# Minibinder mutations against a SpoVT-AbrB domain protein

A tryptophan sits in a loop of the target, offering a broad aromatic face near a set of largely hydrophobic strands. The target is a SpoVT-AbrB domain-containing protein from a marine sediment metagenome, and the binder is a helical, 67-residue miniprotein. All structures and binding outcomes here are computed, not measured.

Target: MRPQDPDDLNKIATGALRSMELSGYDYPIRKLRRSGDVCCVTLPLQVRGFLELRGGDWLTFGSTRWSGVVAFVKVTADQYECIAADGRKDFRKLARKVQGKKGGVRVSVPPAIREILSAKVGDFLMFGLGPRASMITIAAIKGGGDSAGSRRTG

Starting binder: MTREERRKVSRHFRKLRRAKNSSELRRAVEEAKAQGRSKELIKILLRRVAVDKPEKGKIVEEALKEL

Modelled complex:
Amino acid sequence: MRPQDPDDLNKIATGALRSMELSGYDYPIRKLRRSGDVCCVTLPLQVRGFLELRGGDWLTFGSTRWSGVVAFVKVTADQYECIAADGRKDFRKLARKVQGKKGGVRVSVPPAIREILSAKVGDFLMFGLGPRASMITIAAIKGGGDSAGSRRTG
Amino acid sequence: MTREERRKVSRHFRKLRRAKNSSELRRAVEEAKAQGRSKELIKILLRRVAVDKPEKGKIVEEALKEL
């Protein structure tokens, strides 16, 4: 019996998750909704599974070099406390605690991130994998549809 | 957006993402245009492809210039 190379097992697992995302069996597009003074989005099941999200986890958001595309990663509650204790104000503004129970999991989207996305209540966020392990990307799609709404007159 | 429209957008993204060269990428862009997708949507999908597949950054930039 030969030993298993951990890097090979990680490559296999990552490839399988990317293949699942590419299949399109899940709809990685979710509506941005108002919840009181904040705007929230439900996290797709594949995103929650890919990140292995648990109660008390956090997401931290950041821009990418591509206009209108934002990335986020998971930060555990312990990691959040360590980073937040360092006093970084920009980190706390871009981190959001994951909310909900076993029926659904959602997160609020920070105002600065909504500005980068040009996203408003009623728009949709399309999720995808990023170039790094455990990174998720999002971009906004207008909620009013892709076609002009004018009616032709007869 | 309806559920079916979201499925169609995801299919457009997958076709753009799977394109191996400029010719295939342009074909996928023209297909999305033919189905009524806005310039803004196509730009966002192209940028997402470039984030997901950095090696395609050059052909994505070329496609963005042509929109």

The starting binder is the first baseline, and it has no reliably predicted position on the target.

## R14N and A50S

With R14N in helix 1 and A50S in helix 3, the mutant comes out behind in the prediction. Both mutations introduce small polar side chains, but neither design docks convincingly, so contacts cannot explain the difference. The baseline stands.

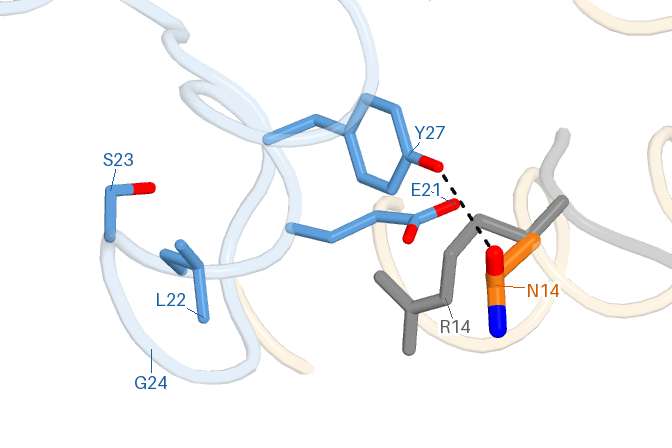
R14N near target Glu21, Leu22 and Tyr27, with the old side chain gray, the new one orange and target residues blue. Dashes in these pictures mark polar contacts in a single prediction; only those that persist from model to model count as bonds in the text.

## F13R and V51I

The pairing of F13R and V51I is disfavored by the calculation. Helix 1 trades an aromatic ring for a charge, and helix 3 gains bulk. The placement remains too uncertain to blame either, and both are dropped.

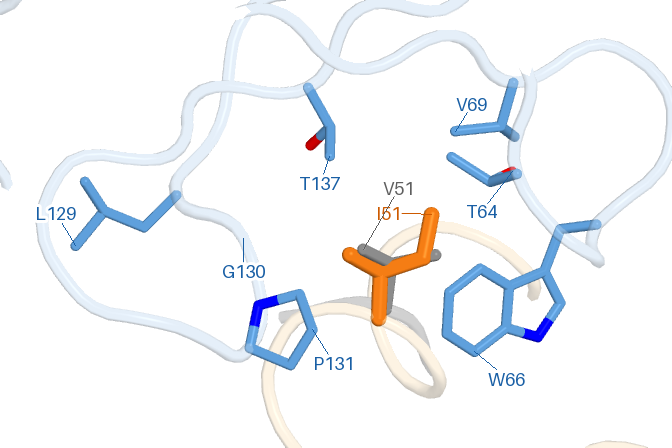
V51I with target Trp66, Val69, Pro131 and Thr137.

## I44L

I44L, in helix 3, is expected to give a weaker binder. The side chain stays hydrophobic and only its branching changes, but there is no dependable interface to interpret. The binder keeps Ile44.

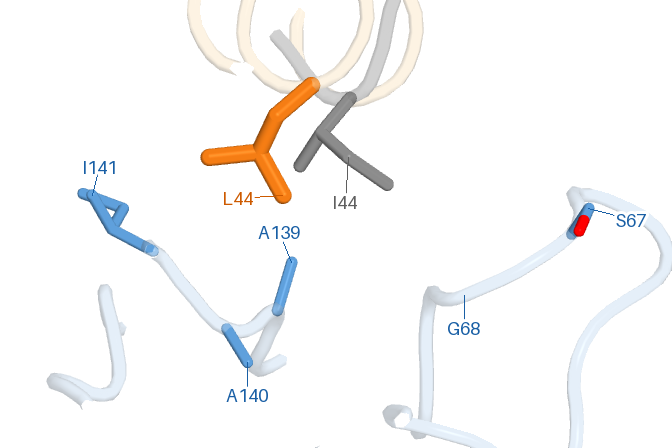
I44L with target Gly68, Ala139 and Ile141.

## R6K and V9I

With R6K and V9I in helix 1, computed binding goes up, and this mutant becomes the baseline. A defined interface appears. Lys6 hydrogen-bonds to the backbone of target Ile29 and lies against Ile29 and Phe124, despite the like charge of target Arg30 nearby. Ile9 also meets Ile29. Lysine's aliphatic stem and isoleucine's extra carbon both plausibly suit this hydrophobic patch.

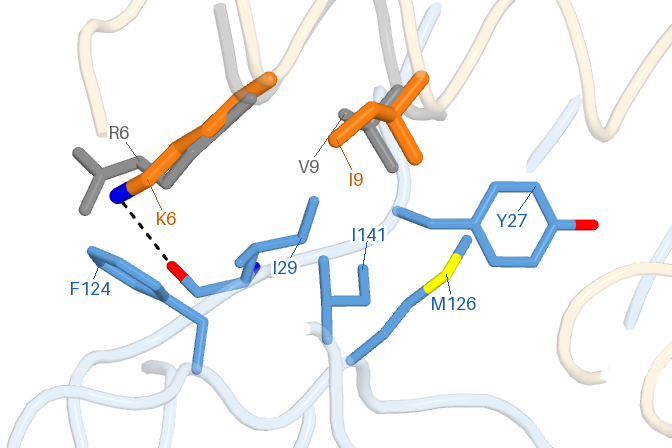
R6K and V9I with target Tyr27, Ile29 and Phe124.

## S10V and G57A

The mutant carrying S10V and G57A comes out ahead in the prediction and is carried forward. In helix 1, Ser10 only grazes target Asp26 and Tyr27, whereas valine rests on Tyr27. In helix 4, alanine turns Gly57's faint contact with target Trp66 into real packing. Binder Val51 also reaches target Thr137. Each mutation puts nonpolar surface against an aromatic residue, so either could be responsible.

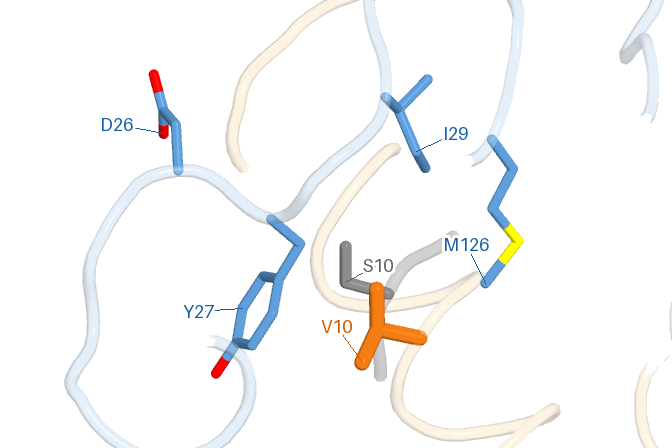
S10V with target Asp26, Tyr27 and Ile29.

## L41V and K58R

L41V and K58R together send computed binding down, and neither is kept. In helix 3, Leu41 sits against target Ile141, which the shorter valine scarcely reaches. Position 58, in helix 4, has no lasting target contact either way. Binder Val51 also loses target Thr137. Looser packing is a possible cause, but the pair leaves this unresolved.

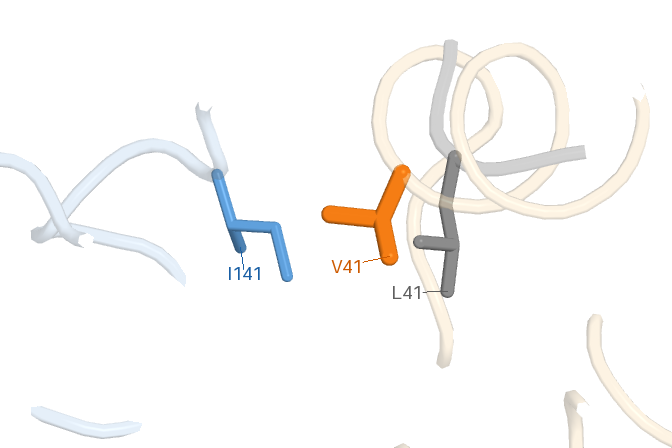
L41V with target Ile141.

## R18Q and V51A

The R18Q and V51A mutant is expected to be a much stronger binder and becomes the baseline. Position 18, in helix 1, makes no stable contact before or after. Ala51 retains valine's contacts with target Trp66 and Val69 but releases Thr137, which now accepts or donates a hydrogen bond with binder Asp52. Binder Ile44 gains target Gly68, and binder Pro54 gains Pro131.

The smaller side chain may let helix 3 settle closer, although V51A is not tested alone. The gain comes despite binder Lys6 losing its hydrogen bond and Leu45 leaving target Met126; Lys6 also moves away from target Arg30.

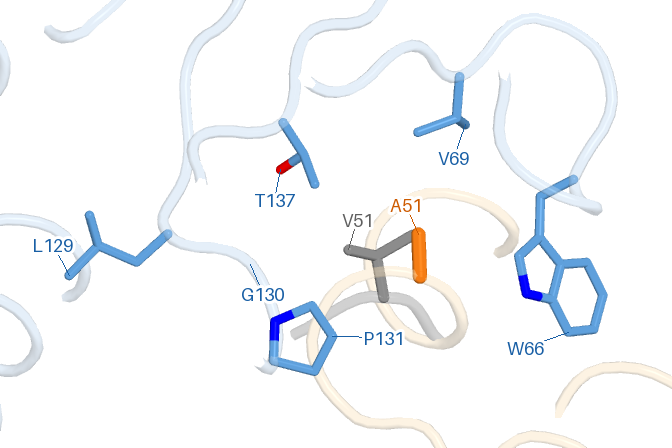
V51A with target Trp66, Val69, Pro131 and Thr137.

## R11K and R47Q

Combining R11K and R47Q is disfavored by the calculation, so the baseline holds. Position 11, in helix 1, stays off the interface. In helix 3, Arg47 lies along target Trp66 and Ser67. Glutamine keeps Trp66 and hydrogen-bonds to Ser67 and the Gly68 backbone, while binder Ile44 loses target Gly68 and Ala139. The new hydrogen bonds may do little more than replace bonds to water.

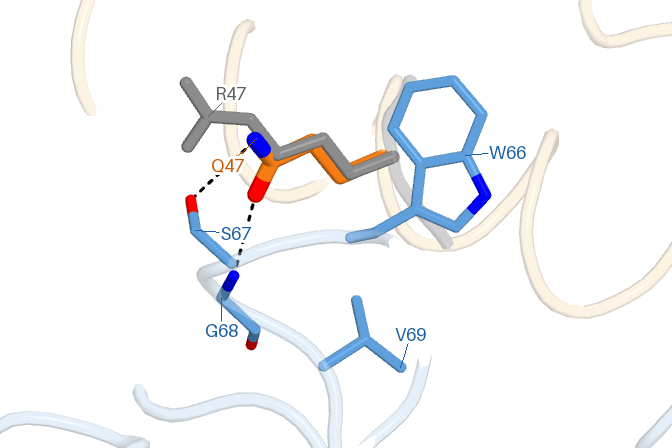
R47Q with target Trp66, Ser67 and Gly68.

## R3F and R47T

With R3F and R47T, the design comes out behind in the prediction and is set aside. Phe3, in helix 1, contacts target Tyr27 as arginine does. Thr47 touches target Trp66 and Val69 but gives up Ser67. Binder Leu45 regains target Met126, while Ile44 again loses its partners. Arginine's long side chain may fit this loop better, though both replacements come with a second mutation.

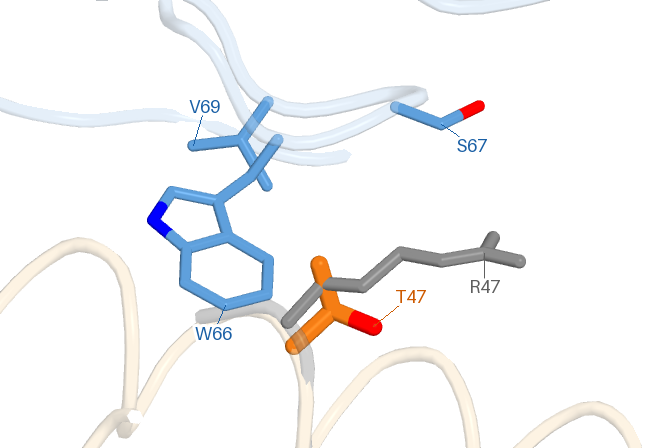
R47T with target Trp66, Ser67 and Val69.

## R48M

R48M is favored by the calculation and joins the baseline. In helix 3, Arg48 hydrogen-bonds to target Thr137 and the Met126 backbone and touches Ala139. Methionine gives up those bonds and spreads across target Val69, Met126, Phe127, Thr137, Ile138 and Ala139. Binder Val10, Leu45 and Asp52 also gain packing, on target Ile29, Met126 and Leu129 respectively.

This mutation stands alone, so the credit is its own. A flexible nonpolar chain probably suits the hydrophobic strands better than a charge that is costly to bury.

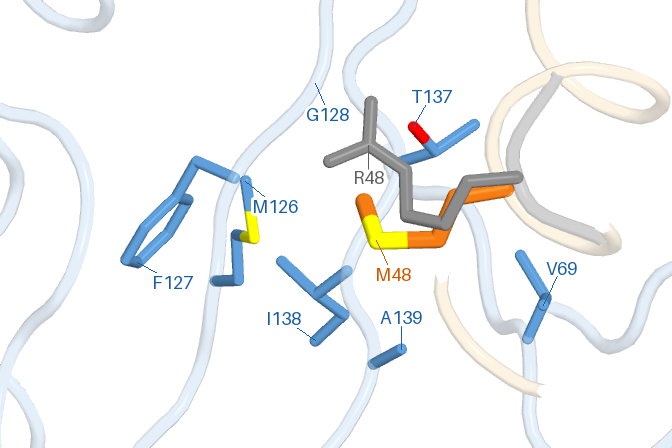
R48M with target Val69, Met126, Phe127, Ile138 and Ala139.

## L41V

L41V by itself leaves computed binding about level, and Leu41 stays. Valine again nearly loses target Ile141, and binder Ile44 slips off target Gly68 and Ala139. These contacts appear dispensable here, so their loss alone may not explain earlier declines. The setback with K58R could reflect that mutation or the different baseline.

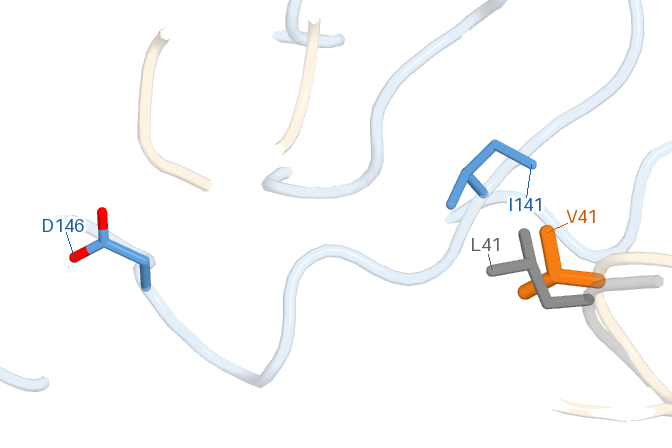
L41V with target Ile141 and Asp146.

## Q18N and E31Q

Q18N and E31Q make little difference to the prediction and are not adopted. Binder position 18 swaps a glancing contact with target Arg18 for one with Thr14, and position 31, in helix 2, stays clear. Target Tyr27 gains binder Arg3 and Lys6 but loses Val10, changes that may offset one another.

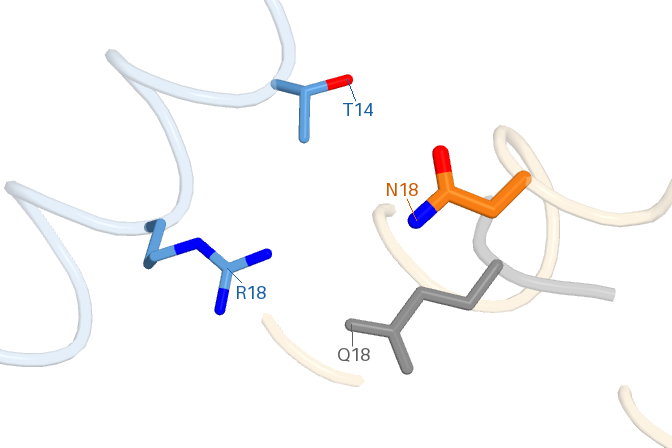
Q18N with target Thr14 and Arg18.

## S38Q and L45Y

The S38Q and L45Y mutant is expected to be a weaker binder and is discarded. Loop residue Ser38 touches target Ser147, and glutamine does not. In helix 3, Tyr45 contacts target Met126 as leucine does, but binder Met48 loses target Val69 and Ile44 loses Gly68 and Ala139. The bulkier ring may displace the helix, though the loop change could also contribute.

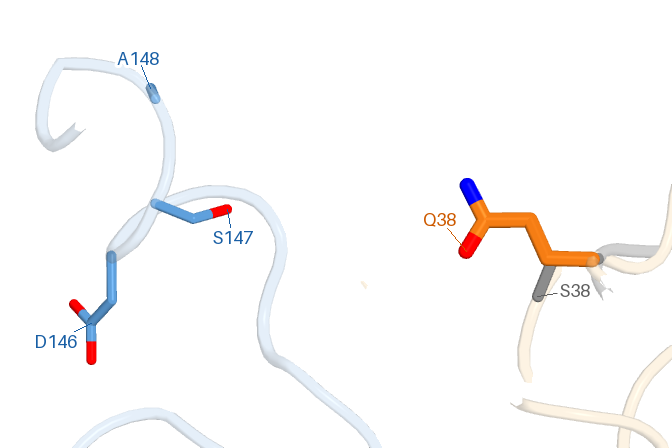
S38Q with target Asp146, Ser147 and Ala148.

## R3N and R11K

With R3N and R11K, computed binding goes up, making this the baseline. Neither helix 1 position holds a target contact before or after, so the effect appears indirect. Binder Lys6 recovers its hydrogen bond to the target Ile29 backbone, while Arg14 bonds to the target Tyr25 backbone and Arg17 to Tyr27. Binder Val10 and Leu45 lose target Ile29 and Met126. Helix 1 may sit slightly differently, but the contacts do not show why.

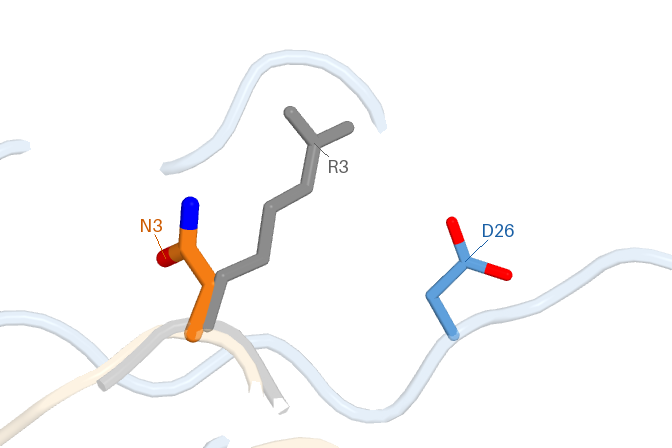
R3N with target Asp26.

## K6V and A51G

K6V with A51G comes out far behind in the prediction, and both are rejected. Val6 keeps target Ile29 but lacks lysine's backbone hydrogen bond and its reach to Phe124. Gly51 only skims target Trp66, Pro131 and Thr137, where alanine sits against Trp66 and Val69. Binder Met1 and Arg14 lose packing, and Asp52 loses its bond to the target Leu129 backbone. Both helices seem to lose support, and glycine may also destabilize helix 3.

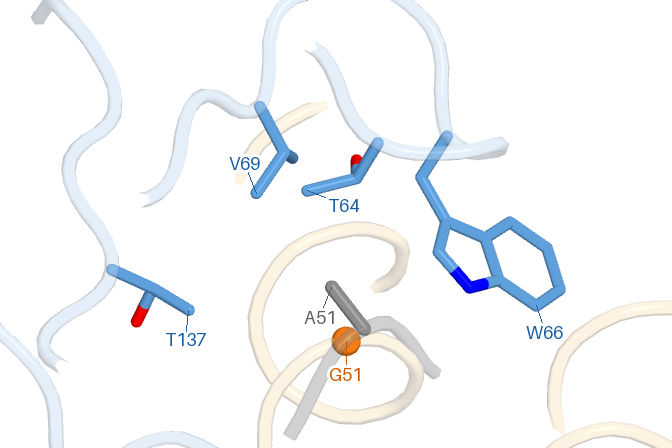
A51G with target Trp66, Val69 and Thr137.

## M1Q and P54M

The M1Q and P54M mutant is strongly disfavored by the calculation and is not kept. In the baseline, terminal Met1 covers target Phe124 and Ile141, and Pro54, in helix 4, meets target Pro131. The mutant has no reliable placement. A polar residue on the hydrophobic patch, or the loss of proline's rigidity, could be responsible.

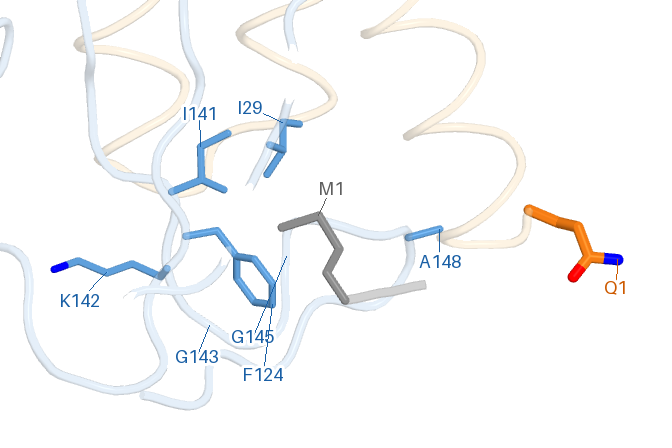
M1Q, laid onto the earlier design's pose, with target Ile29, Phe124 and Ile141.

## S38K and E40D

S38K and E40D leave computed binding essentially unchanged, and the baseline remains. Lys38 brushes target Asp146, where serine has no persistent contact, and position 40, in helix 3, stays off the target. Binder Arg14 gains a salt bridge to target Asp26 without evident benefit, perhaps because water competes for exposed charges.

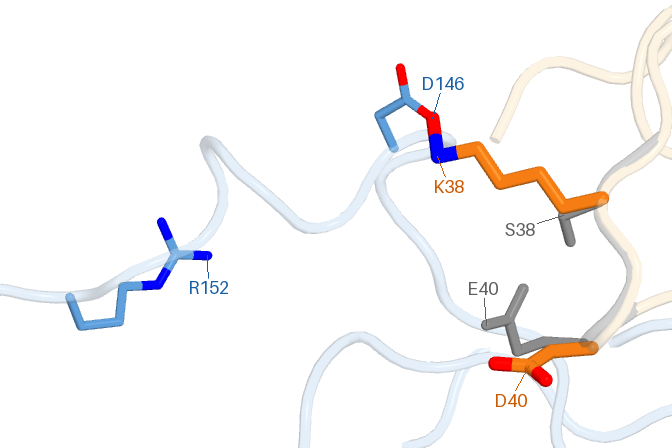
S38K and E40D with target Asp146 and Arg152.

## The resulting design

The best design carries R3N, R6K, V9I, S10V, R11K, R18Q, R48M, V51A and G57A. It has a confidently modelled interface and is expected to be a much stronger binder than the start.

Final binder: MTNEEKRKIVKHFRKLRQAKNSSELRRAVEEAKAQGRSKELIKILLRMVAADKPEKAKIVEEALKEL

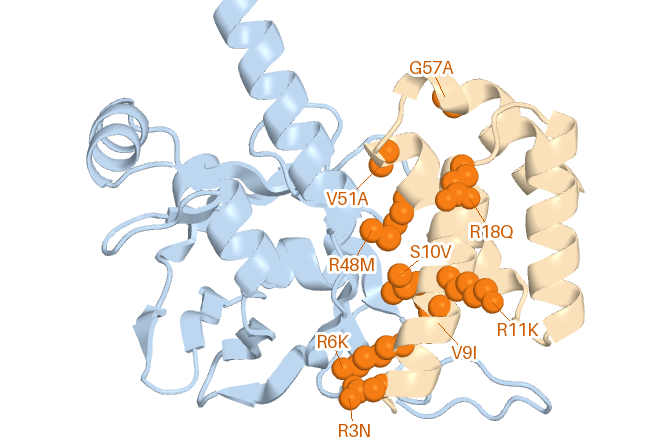
The whole final complex, with the target pale blue, the binder pale orange and side chains that differ from the start as orange spheres.

## What the target wants

The predictions favor nonpolar cover for the target's strands. The clearest case is a flexible, uncharged methionine at binder position 48, over target Val69, Met126, Ile138 and Ala139. Around target Trp66, they favor alanines at binder positions 51 and 57, alongside the retained Ala50 and long Arg47. Binder Glu61 pairs with target Arg65, Asp52 hydrogen-bonds to target Thr137 and the Leu129 backbone, and Pro54 rests on target Pro131.

At the other end, the favored design places Met1, Lys6 and Ile9 on the patch formed by target Ile29, Phe124 and Ile141, with lysine also reaching the backbone. Binder Val10, Phe13, Arg14 and Arg17 surround target Tyr27.

The calculations argue against a charge at binder position 48. More tentatively, because the evidence comes from paired mutations, they discourage glycine or a branched residue at 51, shorter side chains at 6 and 47, tyrosine at 45, and replacing Met1 and Pro54. Extra polar contacts at the rim do not reliably improve predicted binding.